Scientist: The target is a resolvase/invertase-type recombinase catalytic domain-containing protein from Pseudooceanicola: MESVIWGYVLTGPGRPSRETQLKVMGYVGADLGNGGTVWEDDLPARATRPQSQLHERNFLLGNLSAGDRVHFASLLCLGVSPQDVDWMLDQLKRKGATVIIHEGIREIDPADDRTGVLEEFEKARRAMHVRRSRAKKRESE

The starting nanobody, numbered sequentially along its chain, is: DVQLVESGGGLVQPGGSLRLSCAASESNLSNFDMAWYRQGPGEQRELVAVIIKIDFPMYADSVKGRFTISRDNAKNMVYLLMSNLRPEDTAVYYCNRLSRGPWGQGTQVTVSS

Predicted starting complex, target first:
Amino acid sequence: MESVIWGYVLTGPGRPSRETQLKVMGYVGADLGNGGTVWEDDLPARATRPQSQLHERNFLLGNLSAGDRVHFASLLCLGVSPQDVDWMLDQLKRKGATVIIHEGIREIDPADDRTGVLEEFEKARRAMHVRRSRAKKRESE
Amino acid sequence: DVQLVESGGGLVQPGGSLRLSCAASESNLSNFDMAWYRQGPGEQRELVAVIIKIDFPMYADSVKGRFTISRDNAKNMVYLLMSNLRPEDTAVYYCNRLSRGPWGQGTQVTVSS
């Protein structure tokens, strides 16, 4: 069987809408190639246990085969923290799957050194929190 | 809207087997990624098995090796063959499209000694 191409959408506080993420991926675009589908999770506003709360991510990770590709709109869609992303990359490495990030058109091999990826994730995560804090201040004014 | 009817549930002893069926009255199920979900007492509904349009099956870890999802396009049916059943498999089982349409009534599976 040919390798399957999947999409993953993660919505929640500070993350783009489902529609925006699908547009950015252009689907792999549009159709994800080899018959894959898009898996989706939505975090509640005060998510505290993302690994137990991202049920569709867990289902997808448990069913990957070697050579599969998982497409994401942006780096922030991989998980909720550098530790969560590190764990997710370990799961992908174990399954022999790879990551495609559409924003910036980036391929990540989970078997490679991920220090730069995790640093970039944290930078994007911090930038997201600054934007969310500024938006919240404007709403209260 | 597709109406989906689940059937084949019942009472079974631990280690037993059941085959659940999912029928649609008007839609061609081969056009969809189809899934089985279950909801145990006091539990949230959870995804159990998926068969995507190219007949590629996927399973929750808790049922791998015991459950088999399949599709018969000629009969417009989706099935869930459950083997080596355990008390924790007790739930109402539902089929649906993976993108979720309306839920049917489901079919009760009870695994009890």
């Amino acid at each position: 069987m040919e390798s399957v191409i999947w999409g993953y959408v993660l919505t929640g506080p500070g993350r783009p809408s489902r529609e925006t993420q699908l547009k950015v991926m252009g689907y792999v675009g549009a159709d994800l190639g080899n018959g894959g589908t898009v898996w989706e999770d939505d975090l509640p506003a005060r998510a505290t246990r993302p690994q137990s709360q991202l049920h569709e991510r867990n289902f997808l990770l448990g069913n990957l085969s070697a050579g599969d590709r998982v497409h994401f709109a942006s780096l922030l869609c991989l998980g909720v923290s550098p530790q969560d992303v590190d764990w997710m990359l370990d799961q992908l490495k174990r399954k022999g799957a790879t990551v495609i990030i559409h924003e910036g058109i980036r391929e990540i091999d989970p078997a490679d050194d991920r220090t730069g990826v995790l640093e970039e994730f944290e930078k994007a995560r911090r930038a997201m929190h600054v934007r969310r804090s500024r938006a919240k201040k404007r709403e209260s004014e | 809207d597709v109406q989906l009817v689940e059937s084949g549930g019942g009472l079974v002893q631990p280690g037993g087997s059941l085959r659940l069926s999912c029928a649609a009255s008007e839609s061609n199920l081969s056009n969809f990624d189809m899934a089985w979900y279950r909801q145990g007492p006091g539990e949230q509904r959870e995804l159990v098995a998926v068969i995507i349009k190219i007949d590629f099956p996927m399973y929750a870890d808790s049922v791998k090796g015991r459950f088999t999802i399949s599709r018969d396009n000629a009969k417009n049916m989706v099935y869930l063959l459950m083997s080596n059943l355990r008390p924790e498999d007790t739930a109402v089982y539902y089929c649906n499209r993976l993108s979720r349409g309306p839920w049917g009534q489901g079919t009760q599976v009870t695994v009890s000694s």

Colleague: The structures and the direction of each binding change are computed, and none is confirmed by measurement.

Scientist: What happens with I54P, F56Y, S99G and R100G in the binder?

Colleague: In CDR2, I54 rests against target G35 and F56 against target W6. In CDR3, S99 has no stable contact and R100 grazes target E56. The mutant comes out behind in the prediction, so the starting design remains the baseline. Its position on the target is uncertain. Proline restricts a backbone and glycine loosens it, so altered loop shapes may be responsible.

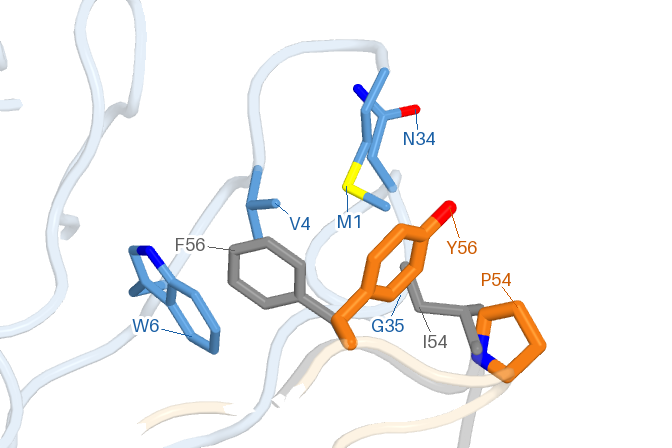
Binder F56Y and I54P are overlaid on the earlier pose near target W6 and G35, with old side chains gray, new ones orange and target residues blue. Here and below, any dashes link polar atoms that lie close in one sampled model; the description keeps to bonds found in a majority of the models.

Scientist: How about I54H with L98H?

Colleague: Binder I54 touches target G35, and L98, in CDR3, lies against target W39. The pair is expected to enhance affinity and becomes the baseline. H54 has no lasting contact, but H98 keeps W39 and adds a hydrogen bond to target E56. Binder D33 shifts its hydrogen bond from target T37 to the G36 backbone, while binder F32 and I52 pick up target N34 and G36, respectively. Histidine plausibly suits position 98 because its ring can both lie against tryptophan and donate a hydrogen bond to glutamate.

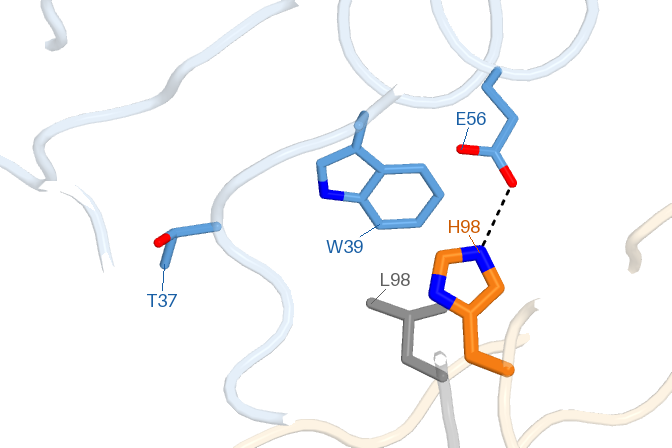
Binder L98H is shown with target T37, W39 and E56.

Scientist: And I52T with Y59R, both in CDR2?

Colleague: I52 contacts target W6 and G36, and Y59 hydrogen-bonds through its backbone to target N63. These mutations are expected to hurt badly and are dropped. No reliable pose emerges, so the contacts cannot say which is responsible.

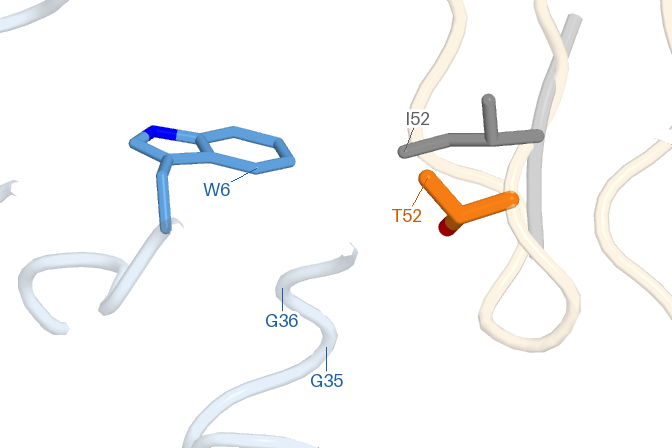
Binder I52T is shown with target W6, G35 and G36.

Scientist: What do K53R and Y59F do?

Colleague: K53, in CDR2, forms a salt bridge with target D31 and touches G35, while binder Y59 has its backbone bond to N63. The mutant comes out far behind in the prediction, and the baseline stands. Both changes are conservative, and without a dependable pose the loss is unexplained.

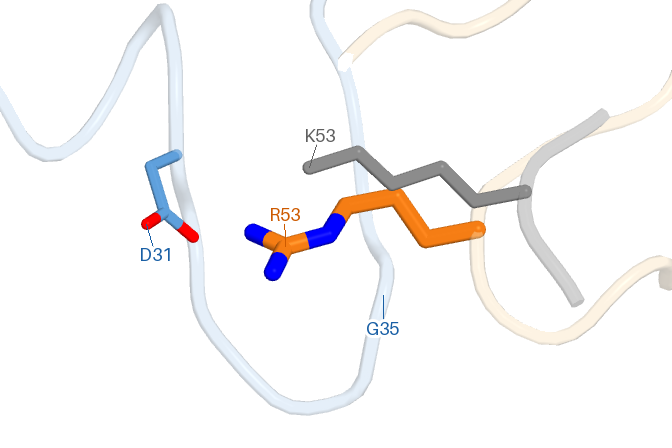
Binder K53R appears beside target D31 and G35.

Scientist: What about I52T with F56L?

Colleague: Both old side chains lean on target W6, and I52 also reaches target G36. This combination is expected to help and is carried forward. T52 has no persistent contact, while L56 still meets W6, suggesting that an aliphatic side chain suffices there. The contacts do not explain the gain, but tolerance of T52 here casts suspicion on Y59R in the earlier pair.

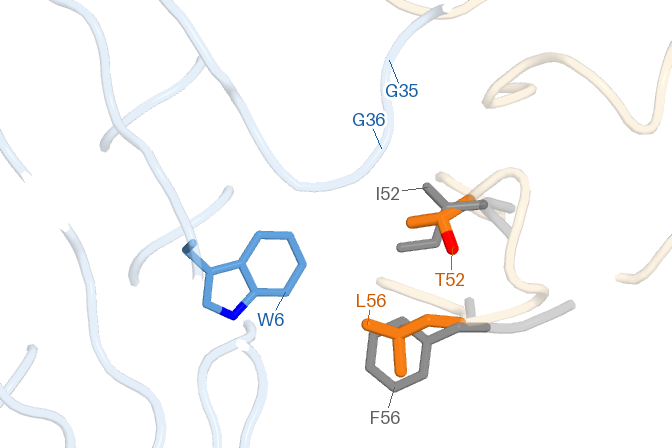
Binder I52T and F56L are drawn with target W6, G35 and G36.

Scientist: How do N31Q, D33T, H98M and S99N fare?

Colleague: In CDR1, N31 has no regular partner and D33 only brushes target G36. H98 contacts target W39 and hydrogen-bonds to E56, while binder S99 is unengaged. The set is expected to reduce affinity sharply and is not kept. It cannot be placed with confidence. Methionine cannot replace histidine's hydrogen bond, which may contribute, but four residues change at once.

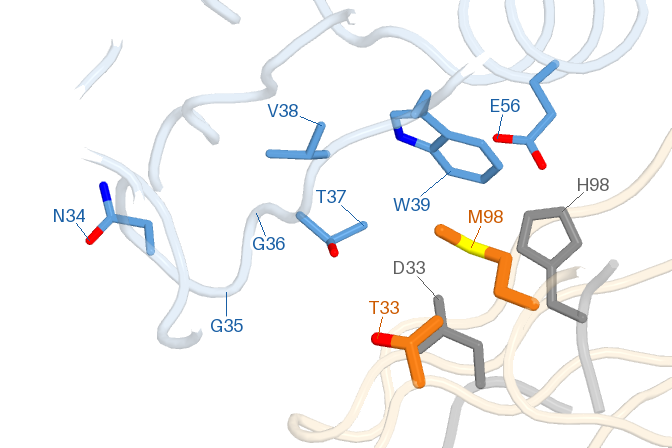
Binder H98M and D33T are shown near target G36, T37, W39 and E56.

Scientist: And K53H with H98R?

Colleague: Binder K53 pairs with target D31, and H98 spans target W39 and E56. The prediction puts this mutant far behind, leaving the baseline unchanged. H53 only skims target D31 and the nearby loop. R98 keeps W39 but bonds to the target backbone at G35 and V38, and binder D33 gains a backbone bond to target N34. These additions apparently fail to repay the lost salt bridge and E56 bond. A positive charge alone does not ensure pairing with that glutamate.

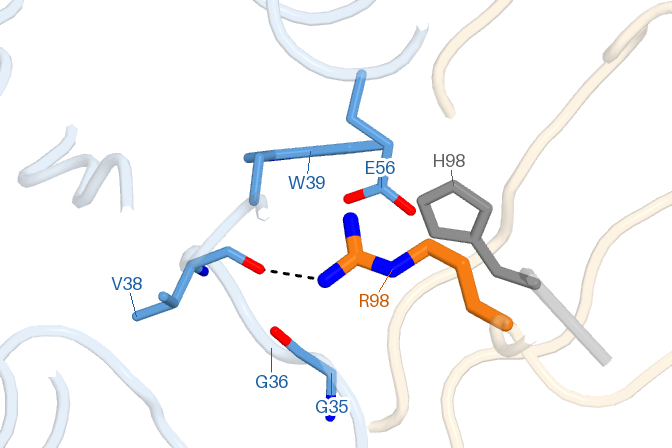
Binder H98R appears with target G35, V38, W39 and E56.

Scientist: What about N28I with H98L?

Colleague: N28, in CDR1, has no stable contact, whereas H98 engages target W39 and E56. The pair is expected to hurt and is set aside. I28 is also unengaged, and L98 retains only W39. Binder T52, H54 and L56 gain contacts with target G35, D31 and V4, respectively. Since position 28 stays out of the interface, this is the clearest hint that the link to E56 matters.

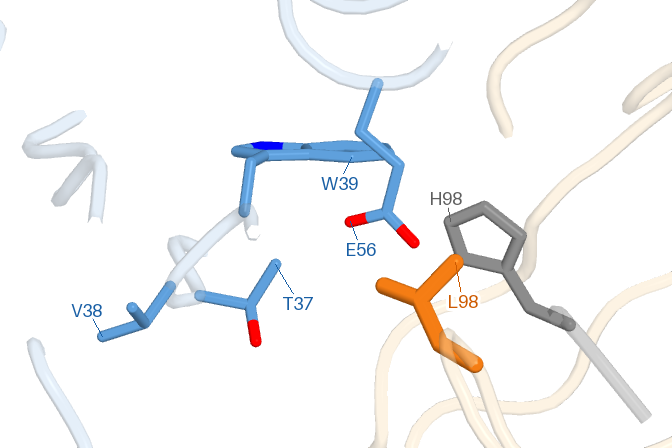
Binder H98L is drawn beside target T37, V38, W39 and E56.

Scientist: What comes of F32Y, K53R, Y59F and S99Q?

Colleague: Neither F32, in CDR1, nor S99 has a steady partner in the baseline. K53 pairs with target D31, and the Y59 backbone bonds to target N63. The mutant comes out ahead in the prediction and becomes the baseline. Q99 now lies against target E56 and hydrogen-bonds to it. Y32 stays unengaged, R53 gives up the salt bridge and grazes target T37, and binder F59 keeps the backbone bond.

Glutamine reaches farther than serine, so the added E56 bond is a plausible cause, though it is not isolated. K53R and Y59F fare poorly as a pair in the earlier mutant, so their effect seems to depend on context.

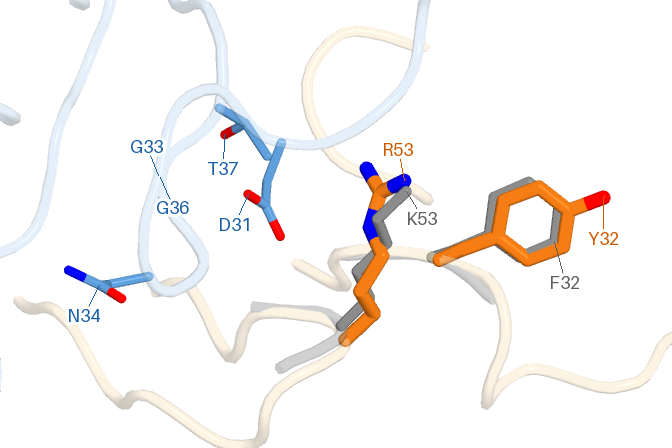
Binder K53R and F32Y are shown with target D31, N34 and T37.

Scientist: How about M58L with H98F?

Colleague: M58, in CDR2, nestles among target W6, W39, F59 and N63, and H98 contacts target W39 and E56. The mutations are expected to reduce affinity and are not retained. L58 loses target F59, and F98 touches both partners without the hydrogen bond. Binder T52 and Q99 gain bonds to the target backbone, and binder K64 is no longer close to the like-charged target K95. Those benefits seem too small to offset losing methionine's flexible fit, histidine's polar ring, or both.

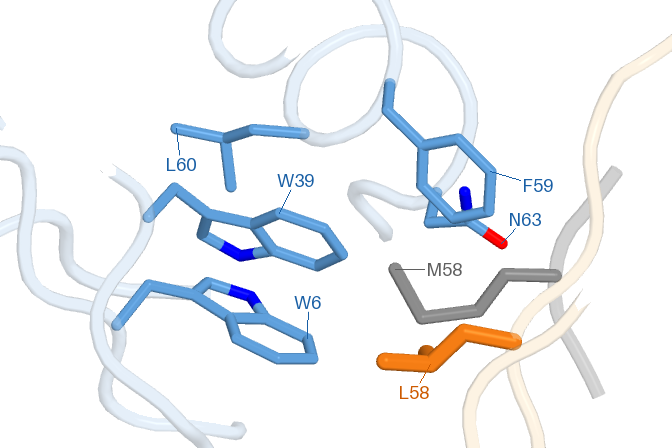
Binder M58L is drawn among target W6, W39, F59 and N63.

Scientist: And D33T, V50T, H54Y and F59W in the binder?

Colleague: D33 brushes target T37, and V50, in CDR2, sits against target W39 and F59. In this baseline H54 touches target G35, and binder F59 has the backbone bond to N63. The set is expected to hurt greatly and is dropped. There is no trustworthy pose, although placing threonine's hydroxyl against two aromatic rings at position 50 could be costly.

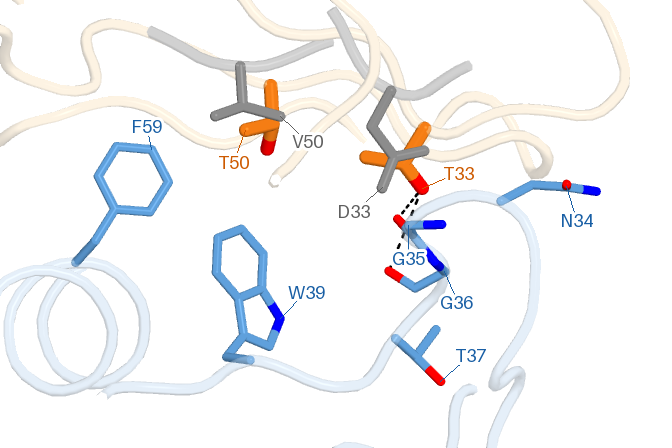
Binder D33T and V50T appear near target T37, W39 and F59.

Scientist: What happens with V50L, R53L, M58L and H98K?

Colleague: V50 and M58 cover the target's aromatic patch, R53 grazes target T37, and H98 spans target W39 and E56. This mutant comes out behind in the prediction, so the baseline holds. L58 keeps all of methionine's partners this time, L53 meets target A30, and T52 bonds to the target G35 backbone. However, binder L50 and A60 lose target F59. K98 contacts target T37, W39 and the V38 backbone but leaves E56. The losses at target F59 and E56 may outweigh the gains.

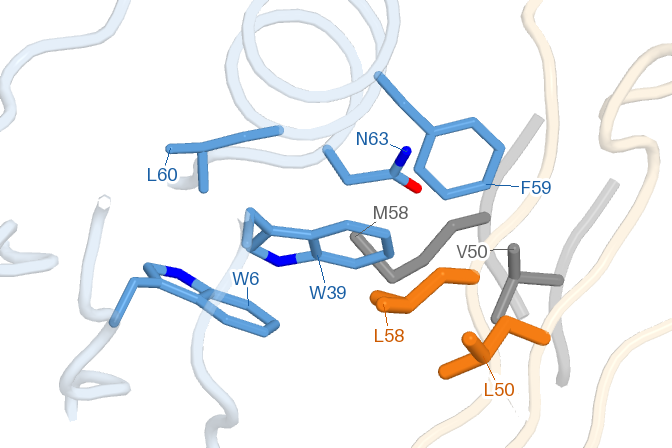
Binder M58L and V50L are shown with target W6, W39, F59 and N63.

Scientist: What about R53Y with H54N?

Colleague: R53 lightly touches target T37, and H54 rests on target G35. The pair is expected to reduce affinity substantially and is not kept. Y53 only skims target G33 and G35, and N54 has no stable contact. Such modest contact changes do not explain so large a drop.

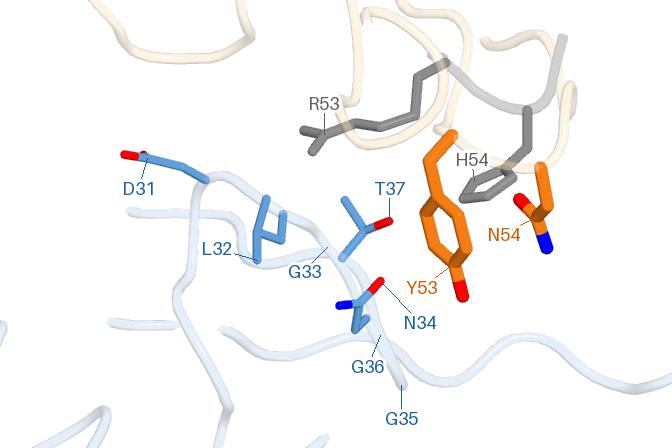
Binder R53Y and H54N appear beside target G33, G35 and T37.

Scientist: How do H98L and Q99G fare?

Colleague: Both old residues hydrogen-bond to target E56, and H98 also touches target W39. The mutant falls far behind in the prediction and is set aside. L98 keeps only W39, and G99 hardly reaches E56. Losing both hydrogen bonds is the likely cause, perhaps compounded by glycine's flexibility.

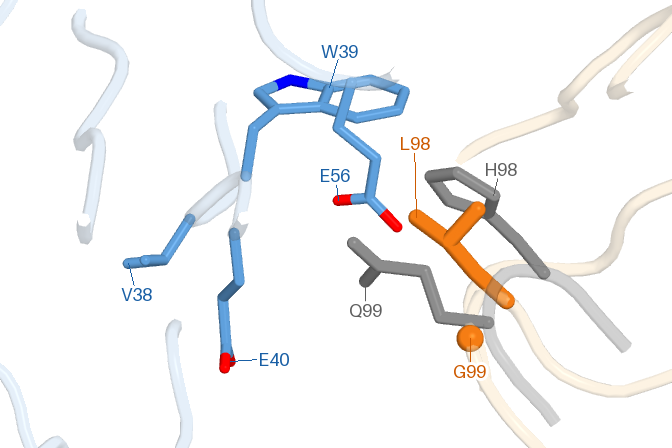
Binder H98L and Q99G are drawn with target V38, W39, E40 and E56.

Scientist: And H54K and F59Y together with H98L and Q99G?

Colleague: Binder H54 touches target G35, binder F59 bonds to target N63, and H98 and Q99 hold target E56. This set is expected to hurt severely, so the baseline stays. K54 keeps G35 and gains a salt bridge to target D31, and Y59 preserves the backbone bond. Both E56 bonds vanish again, and the new salt bridge apparently cannot compensate.

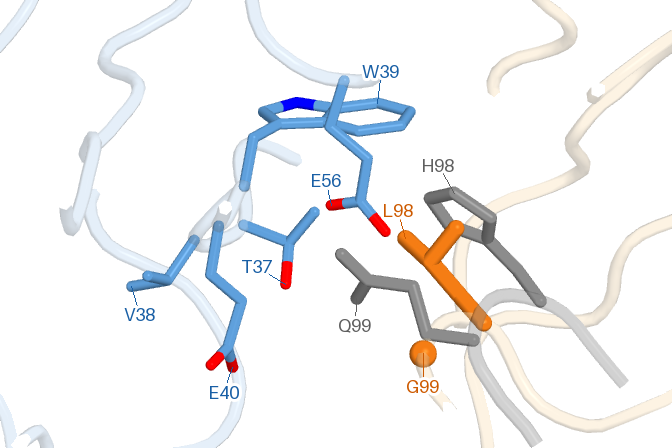
Binder H98L and Q99G are shown near target T37, W39 and E56.

Scientist: Which design is best overall?

Colleague: The one carrying F32Y, I52T, K53R, I54H, F56L, Y59F, L98H and S99Q. It comes out far ahead of the start in the prediction, with moderate confidence in its modelled interface. Its sequence is: DVQLVESGGGLVQPGGSLRLSCAASESNLSNYDMAWYRQGPGEQRELVAVITRHDLPMFADSVKGRFTISRDNAKNMVYLLMSNLRPEDTAVYYCNRHQRGPWGQGTQVTVSS

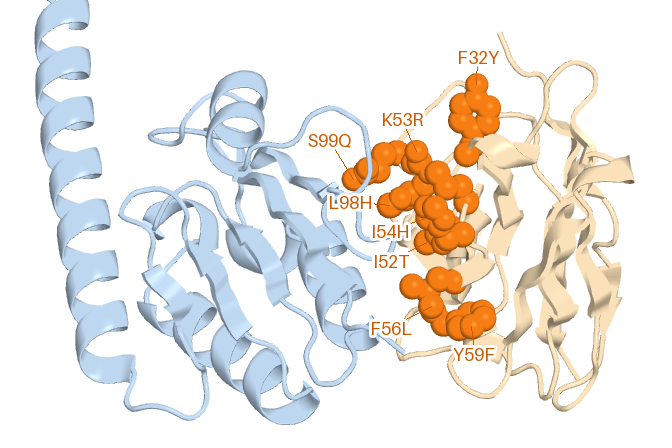
The final complex shows the target in pale blue and the binder in pale orange, with side chains that differ from the start as orange spheres.

Scientist: So what does this target want from a binder?

Colleague: The predictions favor nonpolar cover for target W6, W39 and F59, supplied by binder V50, L56 and M58 with framework L47 and A60. Beside that patch, they favor hydrogen-bond donors for target E56: histidine at binder position 98, which also lies against W39, and glutamine at 99. Binder K64 bonds to the target G62 backbone, and binder position 59 bonds to target N63 through its own backbone, with either phenylalanine or tyrosine.

They disfavor replacing H98, whether with a nonpolar residue, lysine or arginine. Mutants altering V50 or M58 also fall behind, while a salt bridge to target D31 appears dispensable. Every mutant combines changes, so these preferences are inferences, but together they favor keeping the aromatic patch covered and E56 hydrogen-bonded.